Client: The target is a YolD-like family protein from Flavobacteriales, with this sequence: MKTTTLAGTPTLIQKEDIPNLRFPKEPLQRSKDEQSILRKTLRDSMVLGNIHHRKIRIVFQDEEGIKEVRTTIWAADDRFIVLKKGVSIPVDRVVEITF

The starting minibinder is: SEEEEKRDDRLIEEFSDKSFRAIGEKKYKDARKEVRRLIKEYRALLSPGALKAFRKVVAVIRSNLRRKRREELAQ

Modelled complex:
């Protein structure tokens, strides 16, 4: 699922690096349909991670640019994706989630 | 001791697995109960980071439970 088609290859990082990142408070722009798709994708990702132990590719944009992690999702709601060890990503800054 | 830490890590990981399975199965009340029980019973053994992580998980579970209730009432 993609919310935007942006240029650039995401920088692959480890989830342990996420606490060092800074996220602008401004949300990435999304239509209502894109927002609904993202919410469904997040709920499906919790099933894949928690039942099937599948890693999920999460692409997001911090203040420096577009980054990605590949990990399992502990929990997610409309505001936050919570990863292992208390690391979290604001849903507002998510660009893409793929399985 | 190192052995006690390894045992505690295994117990926390096993409990987290149960809670994550419940979340994946959309059993949010069960998941909330399990995570709250973990926090209560193992607070002295949880690092500050682990405690923060489980508090975030509880908040996320609560949010999903509210959403599910709204969807049921709208039907």
């Amino acid at each position: 699922m993609k919310t935007t088609t942006l240029a650039g290859t995401p920088t692959l990082i480890q989830k342990e690096d996420i606490p060092n990142l800074r996220f602008p408070k401004e949300p990435l722009q999304r239509s209502k349909d894109e927002q609904s798709i993202l919410r469904k994708t997040l709920r499906d990702s919790m099933v894949l991670g928690n039942i099937h132990h599948r890693k999920i590719r999460i692409v997001f944009q911090d203040e420096e640019g577009i980054k990605e992690v590949r990990t399992t999702i502990w929990a997610a709601d409309d505001r936050f994706i919570v990863l292992k060890k208390g690391v979290s990503i604001p849903v507002d800054r998510v660009v893409e989630i793929t399985f | 001791s190192e052995e006690e830490e390894k045992r505690d890590d295994r117990l926390i990981e096993e409990f987290s697995d149960k809670s994550f399975r419940a979340i994946g199965e959309k059993k949010y009340k069960d998941a909330r109960k399990e995570v709250r029980r973990l926090i209560k019973e193992y607070r002295a053994l949880l690092s500050p980071g682990a405690l923060k992580a489980f508090r975030k998980v509880v908040a996320v579970i609560r949010s999903n439970l509210r959403r599910k209730r709204r969807e049921e009432l709208a039907q």

Consultant: Every structure and outcome here is a computed prediction, and none comes from a binding measurement.

Client: What does the binder mutation K18R do?

Consultant: K18, in the binder's first helix, has no lasting contact with the target, and the mutant performs like the starting design in silico. Arginine finds no steady partner either. Binder V57 gains contact with target W74, but the starting design remains the running best.

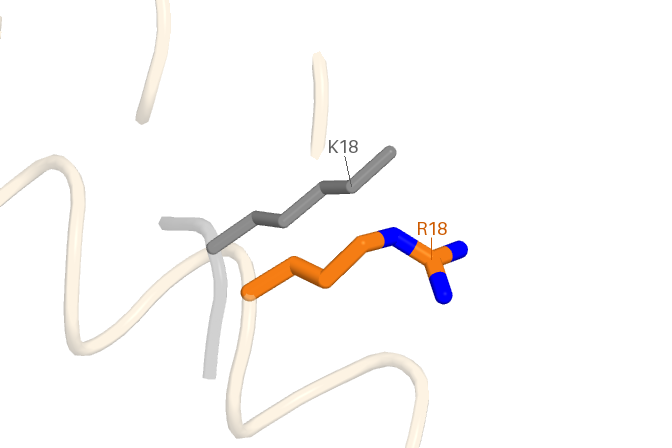
K18R, with the old side chain gray and the new one orange; target residues, blue in the close-ups, are too distant to appear here. Here and below, any dashes link polar atoms that lie close in one sampled model; the text goes by what most predictions agree on, which may be fewer bonds.

Client: What about F20V, in the same helix?

Consultant: F20 rests against target N50 and W74, and its backbone hydrogen-bonds to N50. The mutant outperforms the start by a wide margin in silico and becomes the running best. V20 sits against M46 and V47 on a target helix. Binder D9 now meets target W74 and K85, and binder E13 hydrogen-bonds to W74, while binder K56 loses its bond to target S88. Such scattered changes suggest that the binder settles into a different pose, which may matter more than valine itself.

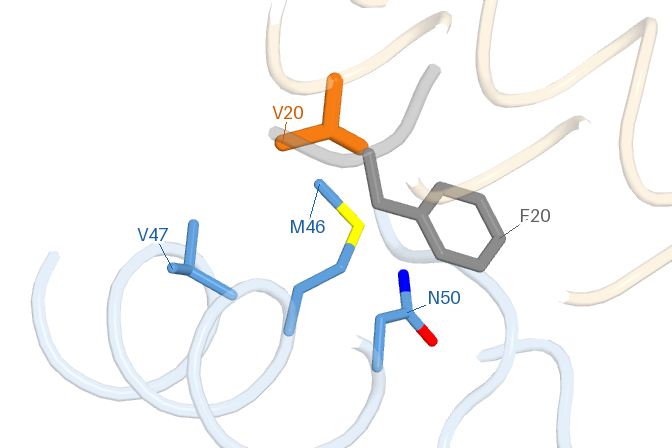
F20V, with the old binder laid onto the new pose, beside target M46, V47 and N50.

Client: With V20 carried forward, how do I12V, S16Y and A53D fare together?

Consultant: I12 touches target W74, S16 hydrogen-bonds to that residue's backbone, and A53, in the third helix, only grazes target W74, K85 and G86. The combination is predicted to diminish binding sharply. V12 still touches W74, Y16 lies against target M46, H52 and A75, and D53 meets target W74 and K85. Position 16 loses its backbone partner, and binder D9 no longer rests on K85. A bulky ring replacing a small hydrogen-bonding group could be responsible, but no mutation is tested separately.

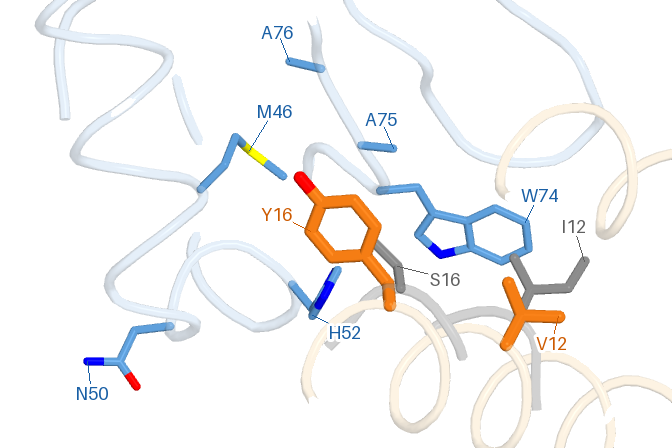
S16Y and I12V near target M46, H52, W74 and A75.

Client: What happens with V60P?

Consultant: V60, in the third helix, covers A75, A76 and D77 on a target strand. Predicted binding is essentially unchanged, so valine stays. Proline keeps those partners and adds target V82, while binder K56 loses a hydrogen bond to the backbone of target G86. Proline often disrupts helices, yet it appears tolerated here.

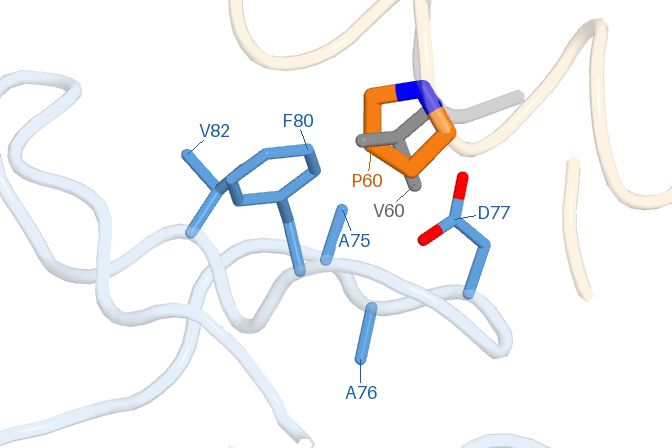
V60P beside target A75, A76, D77 and V82.

Client: And V60L?

Consultant: Starting from the same valine on target A75 through D77, this mutant comes out level with the running best in silico. The longer leucine also reaches target F80 and V82. That extra nonpolar contact brings no evident benefit, suggesting that valine already covers the patch adequately.

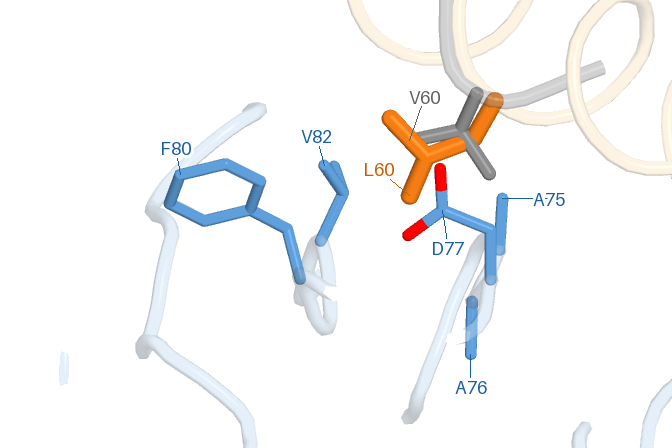
V60L with target A75, A76, D77, F80 and V82.

Client: How does P48E compare?

Consultant: P48, also in the third helix, has no steady target partner. The mutation leaves predicted binding about where it was. Glutamate does not engage the target either, so its charge probably has little to act on.

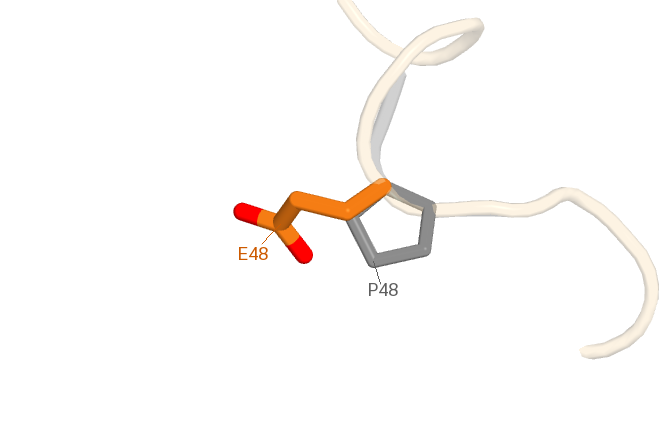
P48E, with no target residue near enough to show.

Client: What comes of D17N?

Consultant: D17, in the first helix, leans on target N50. The mutant neither outperforms nor underperforms in silico. Asparagine instead touches target H52 and hydrogen-bonds to it, apparently an even exchange of polar partners.

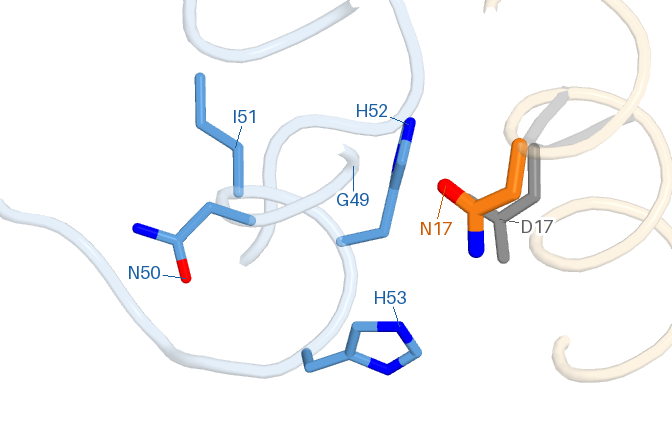
D17N near target N50, H52 and H53.

Client: How about D9L?

Consultant: D9, in the first helix, lies against target W74 and K85 and forms a salt bridge with the lysine. This mutant underperforms heavily in silico. Leucine still touches both residues but cannot pair with a positive charge, and binder E13 loses its hold on W74. The likely lesson is that this spot needs charge complementarity, which nonpolar contact of similar size cannot replace.

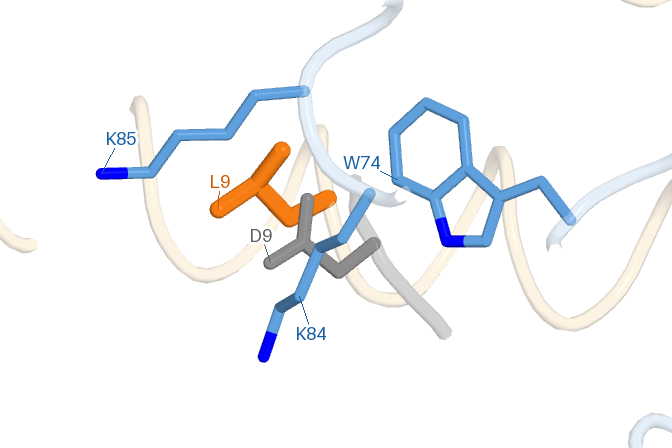
D9L beside target W74, K84 and K85.

Client: What if E13Q, K18R and V60L are combined?

Consultant: E13, in the first helix, touches target H53 and W74 and hydrogen-bonds to the tryptophan. K18 has no steady partner, and V60 covers target A75 through D77. Together the mutations make no appreciable difference to predicted binding. Q13 turns to target H52 and bonds to its backbone, R18 stays unengaged, and L60 again adds target F80 and V82. The new contacts may simply offset those given up.

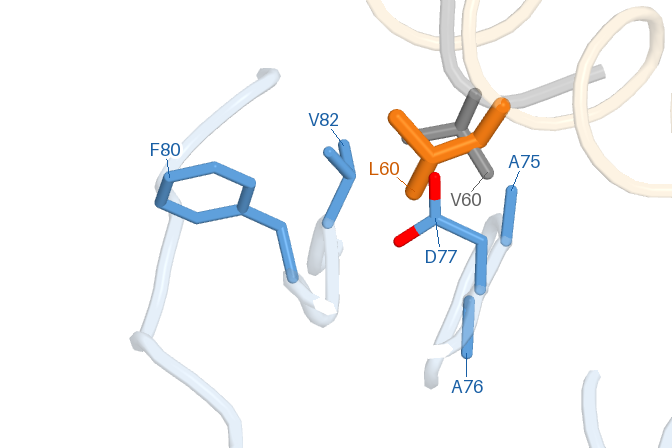
V60L in the combined mutant, with target A75, A76, D77, F80 and V82.

Client: And E13Y alone?

Consultant: It replaces the same glutamate, which sits against target H53 and bonds to W74. The mutation is predicted to diminish binding. Tyrosine leaves W74, touches target T72 and H53, and hydrogen-bonds to both the side chain and backbone of H53. Glutamine also leaves W74 in the previous mutant without a net penalty, so the large, rigid ring may be the difficulty. The contacts alone do not settle it.

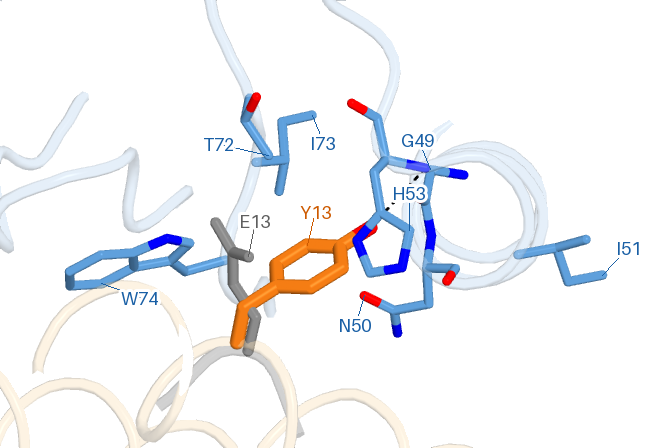
E13Y among target residues including H53, T72 and W74.

Client: What does the charge reversal R7E do?

Consultant: R7, in the first helix, makes no persistent target contact, and predicted binding holds steady. E7 is equally unengaged, which probably explains why charge matters so little here.

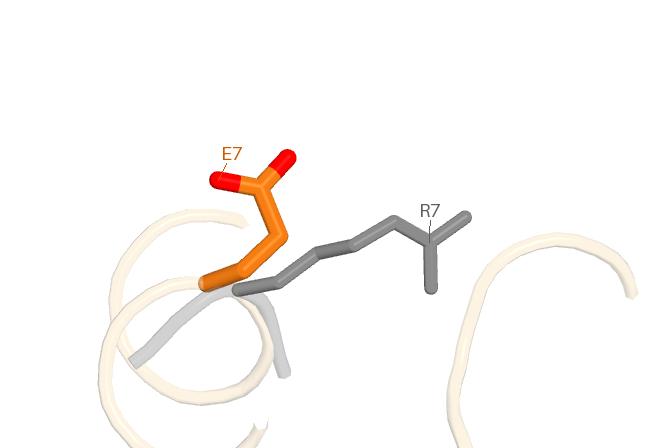
R7E, with no target residue within drawing range.

Client: How does D17E turn out?

Consultant: D17 still touches target N50 in the running best, and the mutant roughly matches that design in silico. The longer glutamate reaches target H52 and hydrogen-bonds to H53. As with asparagine, shifting this residue toward the histidine loop seems insufficient by itself.

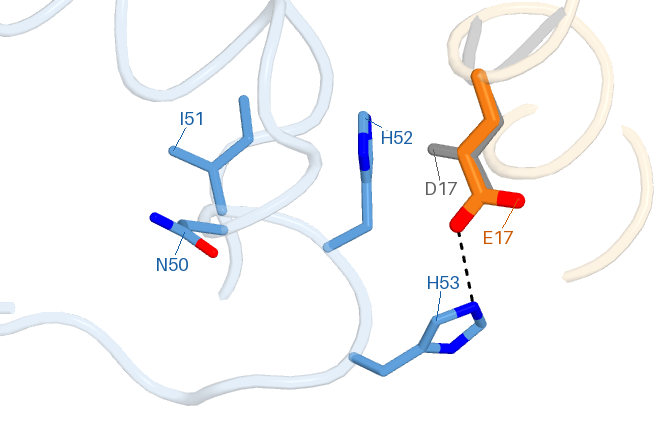
D17E near target N50, I51, H52 and H53.

Client: What about E13I?

Consultant: This removes the glutamate that contacts target H53 and hydrogen-bonds to W74. Binding is predicted to stay about the same, leaving the F20V design as the running best. Isoleucine nestles against the rings of target H52 and W74. The hydrogen bond thus looks dispensable, perhaps because nonpolar contact compensates.

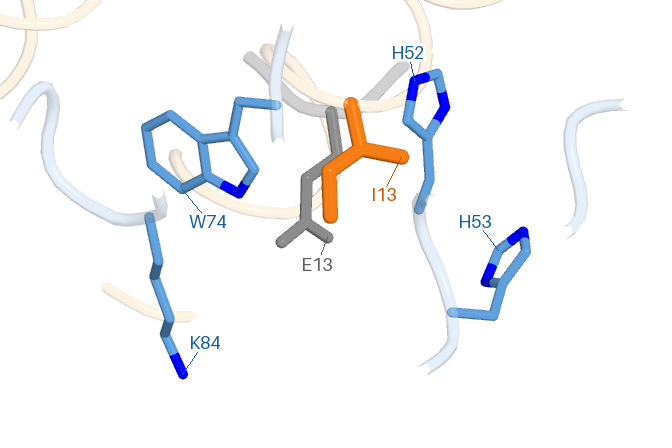
E13I with target H52, H53, W74 and K84.

Client: What is the result of E13Q, V20F and V60P together?

Consultant: Beforehand, E13 engages target H53 and W74, V20 touches target M46 and V47, and V60 covers target A75 through D77. The combination is predicted to boost binding and becomes the running best. Q13 hydrogen-bonds to target H53 and the backbone of H52, and binder D17 also bonds to H52. P60 adds target V82.

The restored F20 lies on target M46, V47 and A75, instead of its original partners N50 and W74. In this pose the ring may fill the nonpolar patch more fully while polar neighbours secure the histidine loop. No single mutation can take the credit, and V60P alone makes no predicted difference.

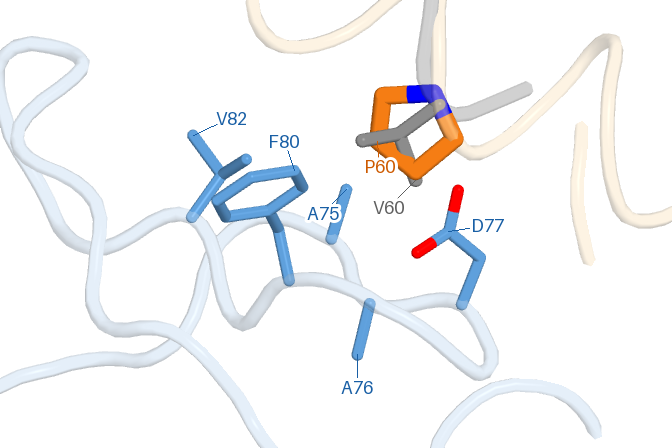
V60P in the combined mutant, beside target A75, A76, D77 and V82.

Client: Building on that design, what do Q13E, R21K and P60T do?

Consultant: Q13 bonds to target H52 and H53, R21 has no steady partner, and P60 touches target A75 through D77 and V82. The mutant is on a par with the running best in silico and is not carried forward. E13 bonds to target W74 again, K21 just brushes target V47, and T60 keeps the same partners except V82. Binder S16 gains a bond to target H52, while binder F20 loses touch with V47. Neither Q13 nor P60 seems essential in this setting, possibly because other contacts compensate.

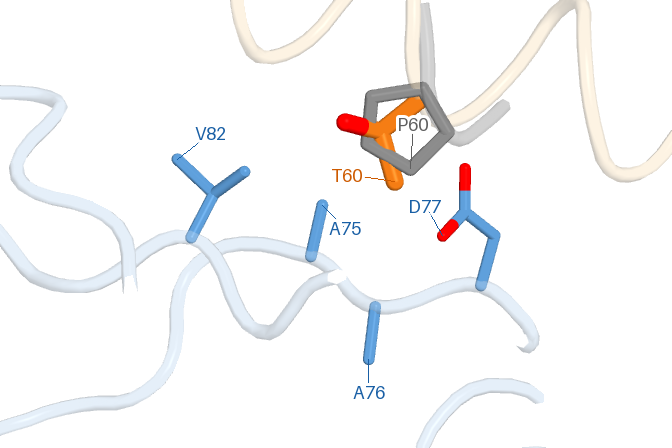
P60T with target A75, A76, D77 and V82.

Client: And D17S, K56R and S63N?

Consultant: D17 hydrogen-bonds to target H52. In the third helix, K56 touches target G86 and S63 hydrogen-bonds to target D77. Predicted binding scarcely moves, so the running best stands. S17 touches H52 without the bond, R56 adds a bond to the G86 backbone, and N63 preserves the one to D77. Binder S16 gains a bond to target H52 as binder Q13 loses its bond to H53. These polar exchanges appear to balance out.

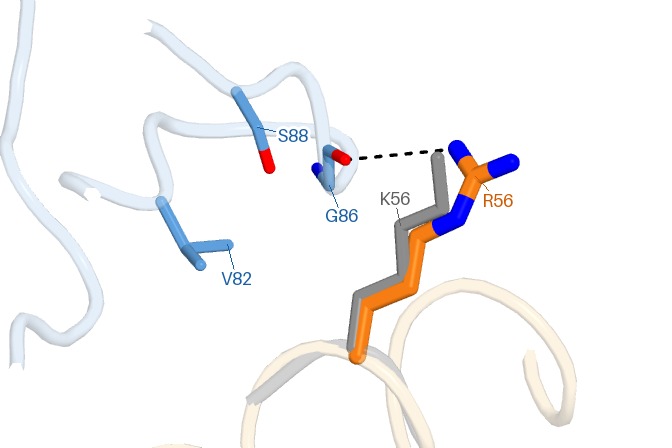
K56R near target V82, G86 and S88.

Client: Which design is best overall?

Consultant: The one produced by E13Q, V20F and V60P, which far outperforms the start in silico and has a confidently predicted interface. Because position 20 returns to phenylalanine, it differs from the start only by E13Q and V60P. Its sequence is: SEEEEKRDDRLIQEFSDKSFRAIGEKKYKDARKEVRRLIKEYRALLSPGALKAFRKVVAPIRSNLRRKRREELAQ

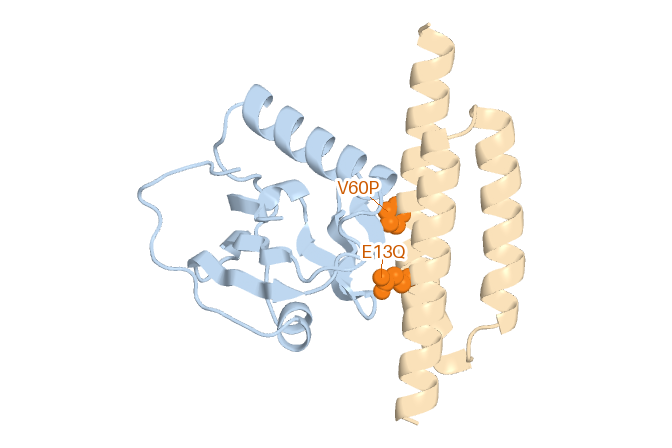
The whole final complex, with the target pale blue, the binder pale orange and the side chains that differ from the start as orange spheres.

Client: So what does this target want from a binder?

Consultant: The predictions favor two helices gathered around target W74, which binder D9, I12 and V57 all touch. On the first helix, they favor an acidic residue at position 9 to pair with target K85, joined in the final model by binder E5. Position 20 suits a nonpolar side chain facing target M46 and V47, with valine or phenylalanine serving depending on context. The small S16 bonds to the target's W74 backbone. Near target H52 and H53, position 13 accepts glutamine, glutamate or isoleucine, and position 17 accepts several polar residues.

On the third helix, valine, leucine, proline or threonine at position 60 can cover target A75 through D77, and serine or asparagine at 63 can bond to D77. Binder N64 bonds to the target's A76 backbone and binder R67 pairs with target D78, though neither is tested by mutation.

The predictions argue against trading the charge at position 9 for leucine, placing tyrosine at 13, or combining I12V, S16Y and A53D. Little is expected from mutations at positions 7, 18 and 48, which make no lasting contact with the target.